User: The target is an FHA domain-containing protein from a Verrucomicrobiales bacterium.

Target sequence: MRSRMGIQISYQFKGRWKIRQFGDNQVVIGRPNSQSSVDIDLSPDTTVSRLHARIWSDKGQFWVEDLDSRYGTTVNGGKLVGRTKVSNQDTIVIGETTVKVDDLPANE

Starting nanobody, numbered sequentially: QVQLQESGGGLVQAGGSLRLSCVASGRIDSTTIMVWFRQAPGKERKFVAAIDDGYPDYAESVKGRFTISRDNAKNTVHLQMNSLKPEDTAVYYCHSLNTLPWKHYWGKGTQVTVSS

Backbone model:
Amino acid sequence: MRSRMGIQISYQFKGRWKIRQFGDNQVVIGRPNSQSSVDIDLSPDTTVSRLHARIWSDKGQFWVEDLDSRYGTTVNGGKLVGRTKVSNQDTIVIGETTVKVDDLPANE
Amino acid sequence: QVQLQESGGGLVQAGGSLRLSCVASGRIDSTTIMVWFRQAPGKERKFVAAIDDGYPDYAESVKGRFTISRDNAKNTVHLQMNSLKPEDTAVYYCHSLNTLPWKHYWGKGTQVTVSS
Repeated sequence: MRSRMGIQISYQFKGRWKIRQFGDNQVVIGRPNSQSSVDIDLSPDTTVSRLHARIWSDKGQFWVEDLDSRYGTTVNGGKLVGRTKVSNQDTIVIGETTVKVDDLPANE
Repeated sequence: QVQLQESGGGLVQAGGSLRLSCVASGRIDSTTIMVWFRQAPGKERKFVAAIDDGYPDYAESVKGRFTISRDNAKNTVHLQMNSLKPEDTAVYYCHSLNTLPWKHYWGKGTQVTVSS
């Protein structure tokens, strides 16, 4: 059993894209405060909840789940209820921040 | 379809400098993010630097030492690497990330070896 599969997250909020990589199979996204931490801090976006969403990989499949955020998460423009499968062809919006998920880099 | 070709790698002593170049066969424009990744033996490819239009972003481990730049007219991106450390030793990959549509293209890599 593989101990982990890396995740690449690219995101954009009223600016240019930023790229972050994670060696673990889960990435928690939000706008942290002194009592919480996240893997991706989207603090410039005030519509993002403290613990907003998570993206994880399970058996080579990416998933996204809204963590009961105030303003919600969308996938391809549709409001996310619970969790859903995603690929790098899907556009995720967390608050007002656009998010894309990729496998860690491989040649295509 | 984009093909990418890196150059400029080599062997350098710690504290030294190298300048990597990457030439793209396809057009680089404002919808394309150009990225450098690196991969040390036995490890995953790690983000080094990206440039989205004129806005660079850097991995924390290279901030202040590396500078990414691009010339869209020549379909070229560069990585100026200063104050090199042995831990910078890796194969450096040029990467094109088109955002419309979302598509990745990779070069074949260029070896950088930093001796102590």

Every structure and binding effect here is computed, not measured.

The first candidate is Y55S/L97F. The nanobody's Y55, in CDR2, rests against target R16, while L97, in CDR3, grazes target S10 and I19. How is the bound state affected?

Advisor: It is predicted to be greatly destabilised, with no reliable pose, so the starting design remains the running best. Losing the tyrosine ring or crowding position 97 could each be responsible.

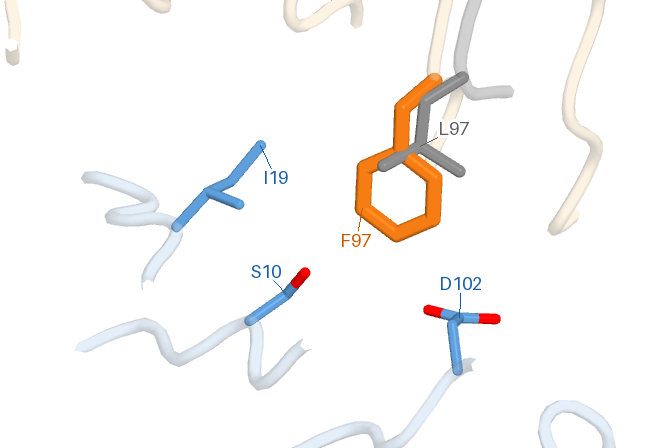
L97F near target S10, I19 and D102, with the old side chain gray, the new one orange and target residues blue. Dashes in these pictures mark polar contacts in a single prediction; some don't hold up in repeat predictions, and the text doesn't count them.

User: I33, in CDR1, lies against target W17. Does I33L leave binding intact?

Advisor: Yes, predicted binding is essentially untouched, and the running best stays. Leucine keeps W17 and also reaches target I19, but this similarly sized hydrophobic side chain brings no clear gain.

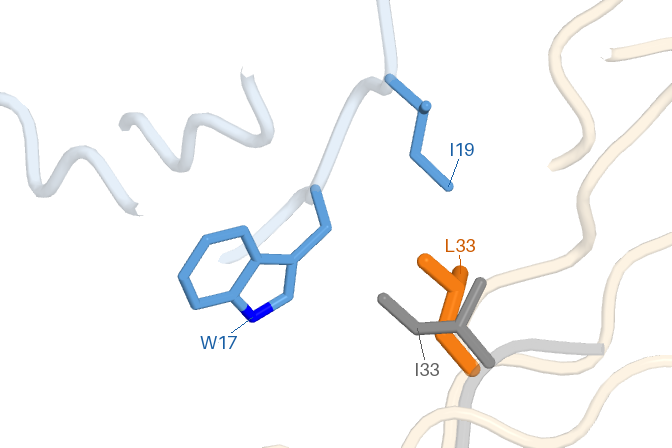
I33L with target W17 and I19.

User: Y55 touches target R16, and W102, in CDR3, contacts target S10, W17 and K100 and hydrogen-bonds to target D102. Is binding worse or better with Y55W/W102L?

Advisor: Much worse, the predictions say, and no dependable complex emerges. Leucine lacks tryptophan's broad ring and hydrogen-bond donor, a plausible cause, though the added bulk at 55 may also matter.

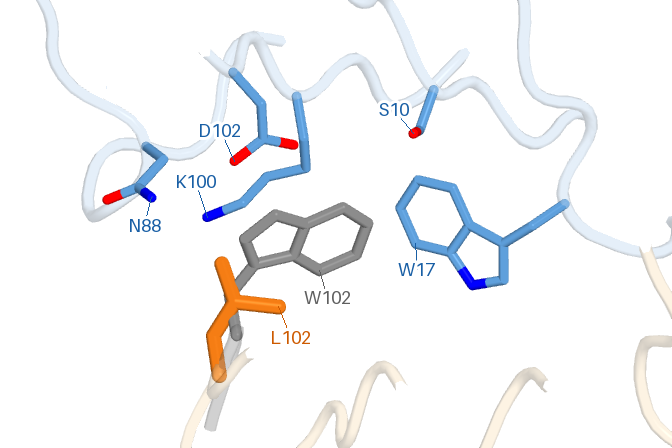
W102L overlaid on the earlier pose, with target S10, W17, K100 and D102.

User: P101, in CDR3, has no lasting target contact. What does P101T do to the bound state?

Advisor: The modelled bound state is stabilised, making this the running best. Threonine only brushes target Q89, but the framework contacts shift: F37 and W106 gain target L104, F37 leaves target P105, and K46 takes over contact with target Q21 as R45 and F47 lose some of theirs. Removing proline's backbone constraint may let the nanobody settle differently.

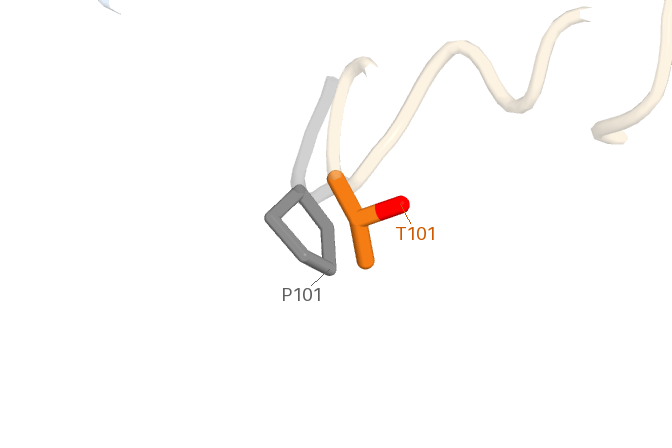
P101T, with no target residue close enough to draw.

User: With T101 carried forward, does I33V, at the contact with target W17, leave binding intact?

Advisor: No, it impairs predicted binding and is dropped. Valine still touches W17, but W106 loses target L104. The shorter side chain probably fills the space beside W17 less well.

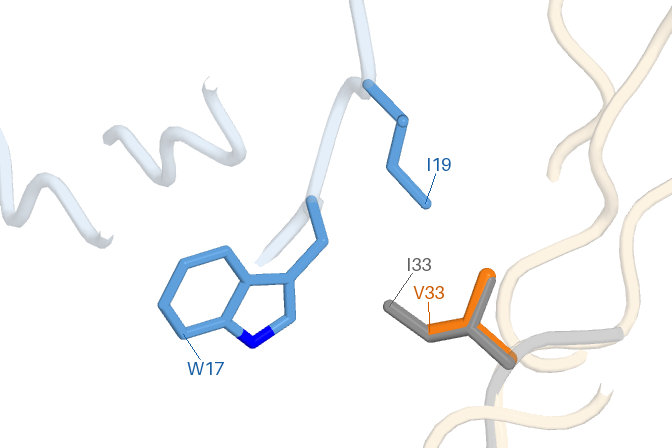
I33V with target W17 and I19.

User: D57, in CDR2, forms a salt bridge with target R20. Does binding get worse or better with D57R?

Advisor: Far worse in the model, which finds no convincing pose. Arginine would put a positive charge near target R20 and K18, likely turning attraction into repulsion.

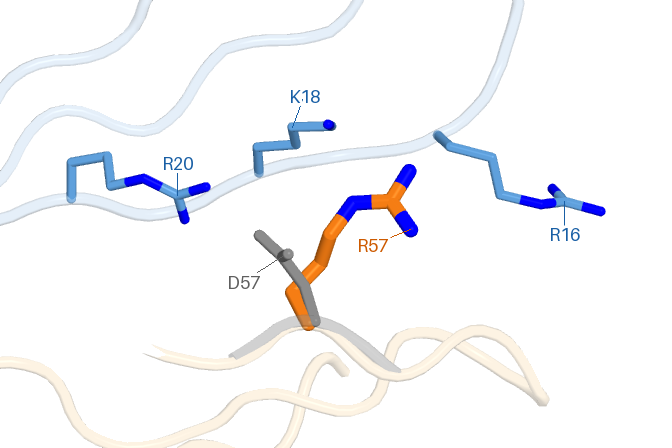
D57R overlaid on the earlier pose, with target R16, K18 and R20.

User: I33 and CDR2's D52 both touch target W17, and D52 hydrogen-bonds to its backbone. How would you characterise the bound state with I33L/D52F?

Advisor: It is predicted to be stabilised, and this becomes the running best. Both new residues meet W17, and F52 also covers target G15, giving up the hydrogen bond. D57 gains one to target I19's backbone, R45 regains its backbone bond to Q21, and F37 returns to P105, while the L104 and K46 contacts disappear. A flat ring plausibly suits the surface offered by glycine and tryptophan, although the pair alone cannot assign credit.

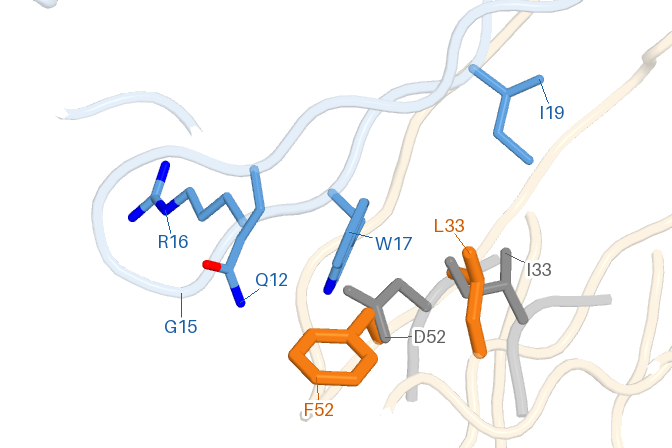
I33L/D52F with target Q12, G15, R16, W17 and I19.

User: F52 now lies across target G15 and W17. Does F52L preserve binding?

Advisor: No, predicted binding suffers severely, with no trustworthy pose. Leucine is hydrophobic too, which suggests that the ring's size and flatness matter.

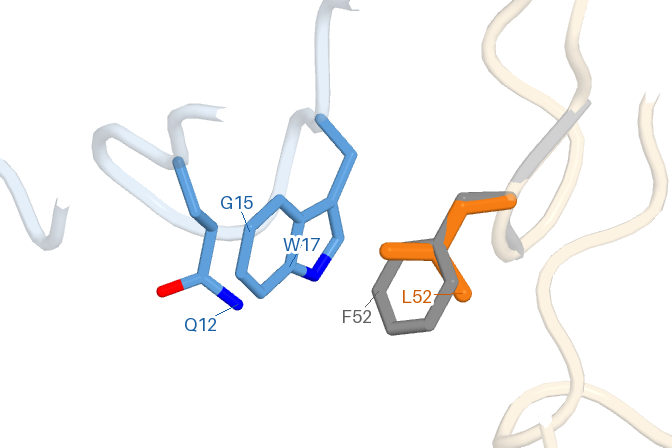
F52L overlaid on the earlier pose, with target Q12, G15 and W17.

User: Is binding worse or better with F52D, which replaces that ring on G15 and W17 with the original aspartate?

Advisor: Much worse, by prediction. The hydrogen bond to W17's backbone returns and L33 touches I19, but the G15 contact goes and F37 loses P105. Since L33 is retained, this points to phenylalanine as the source of the earlier gain, so F52 stays.

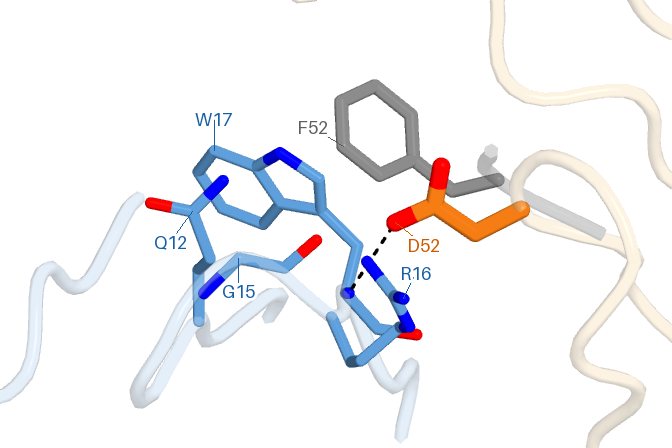
F52D with target Q12, G15, R16 and W17.

User: L33 touches target W17. D57 contacts target K18, hydrogen-bonds to I19's backbone and pairs with R20. What is the impact of L33V/D57E on the bound state?

Advisor: It is strongly destabilised in the prediction, leaving no reliable arrangement. Glutamate keeps the charge but may be too long for the backbone bond. Valine was already unfavourable at 33, so the blame cannot be divided.

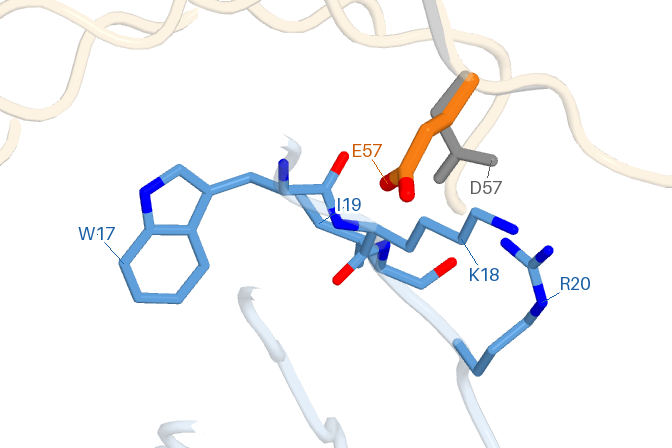
D57E overlaid on the earlier pose, with target W17, K18, I19 and R20.

User: Does F52Y/D57L leave binding intact, changing the ring on target G15 and W17 and the aspartate beside target K18, I19 and R20?

Advisor: No, computed binding is badly impaired, and no credible pose is found. Leucine can form neither a salt bridge nor a side-chain hydrogen bond, which might be explanation enough. Tyrosine's own effect remains unknown.

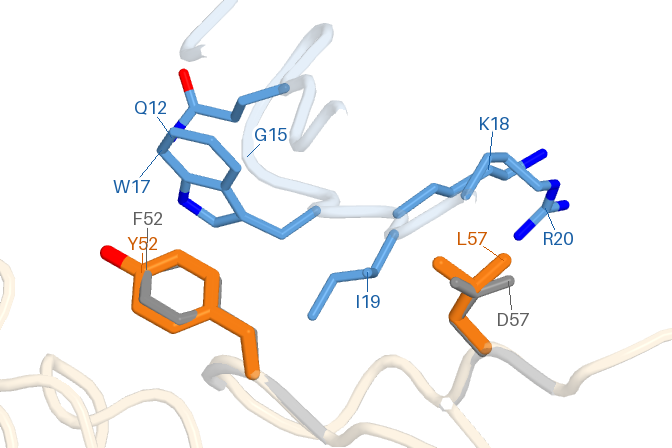
F52Y/D57L overlaid on the earlier pose, with target G15, W17, K18, I19 and R20.

User: T101 just brushes target Q89. Does binding get worse or better with T101V?

Advisor: Most likely neither, according to the model, so T101 stays. Valine brushes Q89 too, and L33 picks up I19. Threonine's hydroxyl seems dispensable, consistent with the earlier benefit coming from removing proline.

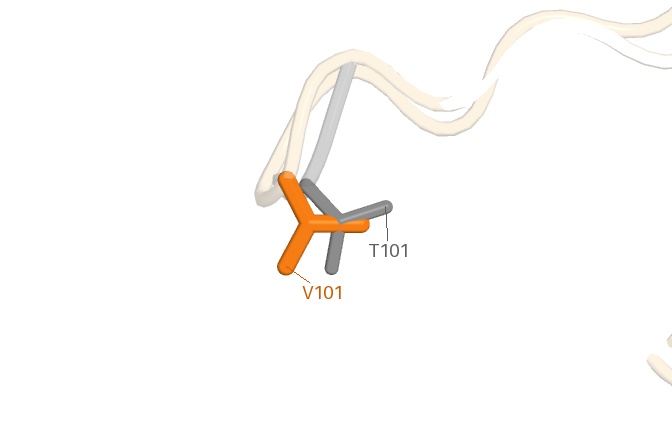
T101V, with no target residue close enough to draw.

User: Y55 still rests against target R16. How does Y55R affect the bound state?

Advisor: It is predicted to be heavily destabilised, without a dependable pose. An aromatic ring can lie favourably against arginine, whereas another positive charge probably repels it.

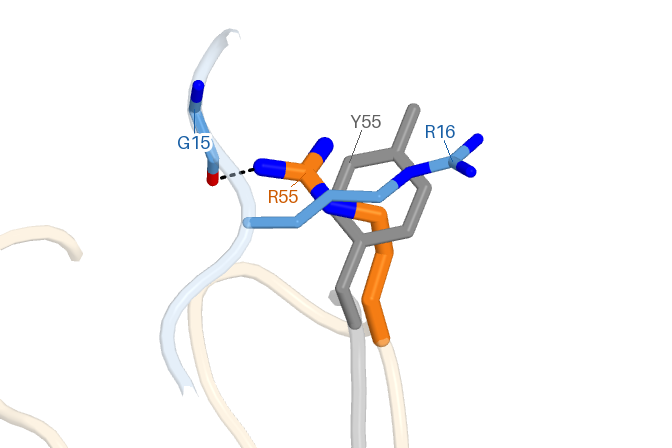
Y55R with target G15 and R16.

User: Does D57Q, at the contacts with target K18, I19 and R20, leave binding intact?

Advisor: No, the model shows a large loss and cannot place the nanobody with confidence. Glutamine can hydrogen-bond but is longer and uncharged. Together with the other substitutions here, this suggests a need for a short, acidic side chain.

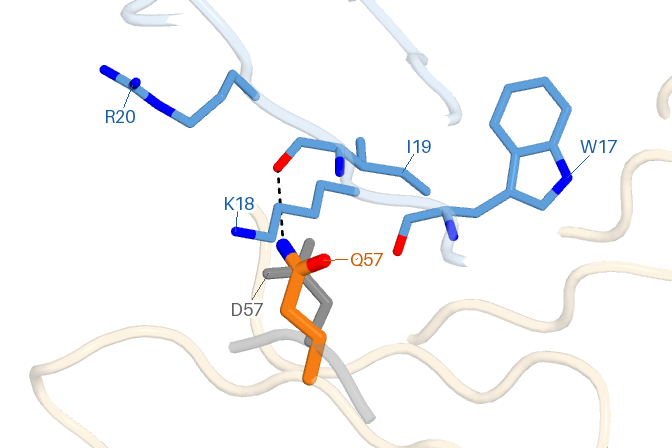
D57Q overlaid on the earlier pose, with target W17, K18, I19 and R20.

User: L97 has no persistent target contact in the running best. Is binding worse or better with L97I?

Advisor: Better, the prediction indicates, and this becomes the running best. Isoleucine makes no persistent contact either, so the contacts don't explain the gain. Branching nearer the backbone might steady the base of CDR3.

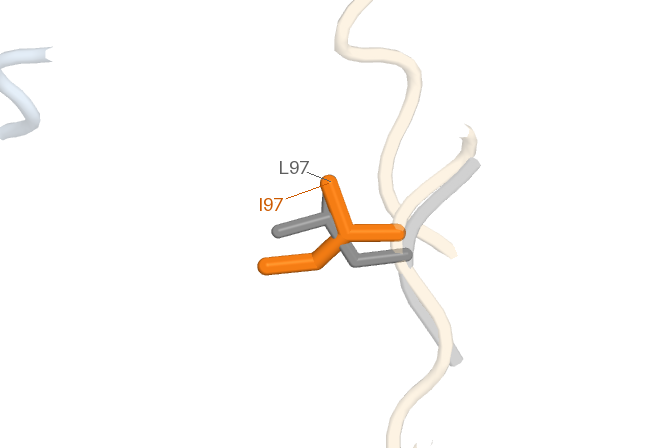
L97I, with no target residue close enough to draw.

User: D53, in CDR2, makes no regular contact with the target. What does D53P do to the bound state?

Advisor: The predicted bound state is about unaltered, and D53 is kept. Proline also stays clear of the target, and the loop apparently tolerates its rigidity.

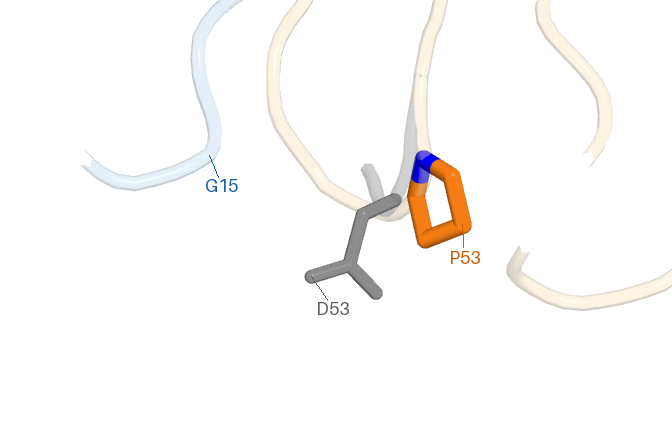
D53P near target G15.

User: T32, in CDR1, also lacks a lasting target contact. Does T32I leave binding intact?

Advisor: Yes, modelled binding is essentially untouched, so T32 stays. Isoleucine finds no steady partner, probably leaving its added hydrophobic surface unused. F37 loses a contact with target Q8 at no evident cost.

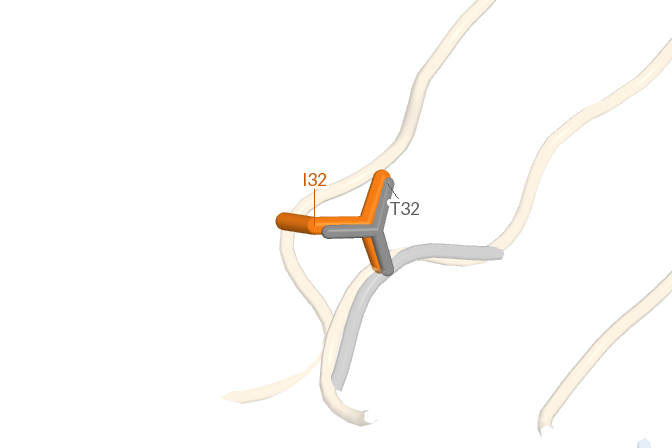
T32I, with no target residue close enough to draw.

User: Which design is best overall?

Advisor: The one carrying I33L/D52F/L97I/P101T, which is predicted to bind far better than the start, with a confidently modelled interface.

Its sequence is: QVQLQESGGGLVQAGGSLRLSCVASGRIDSTTLMVWFRQAPGKERKFVAAIFDGYPDYAESVKGRFTISRDNAKNTVHLQMNSLKPEDTAVYYCHSINTLTWKHYWGKGTQVTVSS

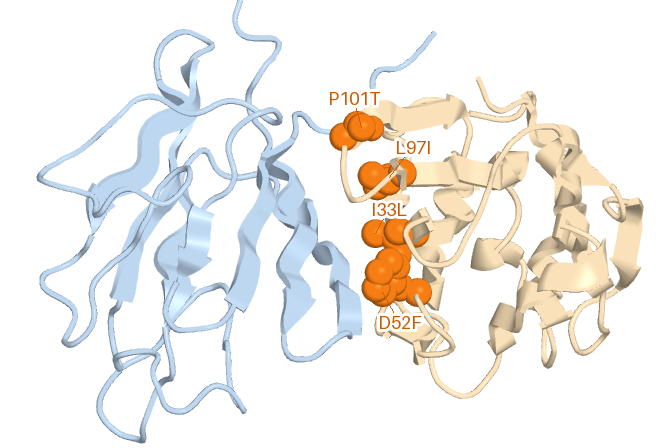
The final complex, with the target pale blue, the nanobody pale orange and side chains that differ from the start as orange spheres.

User: What does this target want from a binder?

Advisor: The predictions favour a hydrophobic cover for target W17, supplied by the nanobody's L33, F52, T99 and W102. Position 52 does best with phenylalanine, which extends over target G15, and position 33 with leucine or isoleucine. The target's basic stretch favours tyrosine at 55 against R16 and aspartate at 57 beside K18 and I19's backbone, although D57's salt bridge to R20 is not evident in the final model.

W102 and H104 hydrogen-bond to target D102, though neither was changed alone. The framework contributes too: V35 and F47 meet target I19, R45 and F47 make backbone hydrogen bonds with Q21, F37, R45 and W106 contact P105, and Q39 and R45 reach N107 and E108 respectively.

Away from direct contact, the predictions favour isoleucine at 97 and threonine or valine over proline at 101, while the substitutions at 32 and 53 matter little. They argue against valine at 33, leucine or aspartate at 52, positive charge at 55 or 57, and giving up the short, acidic D57.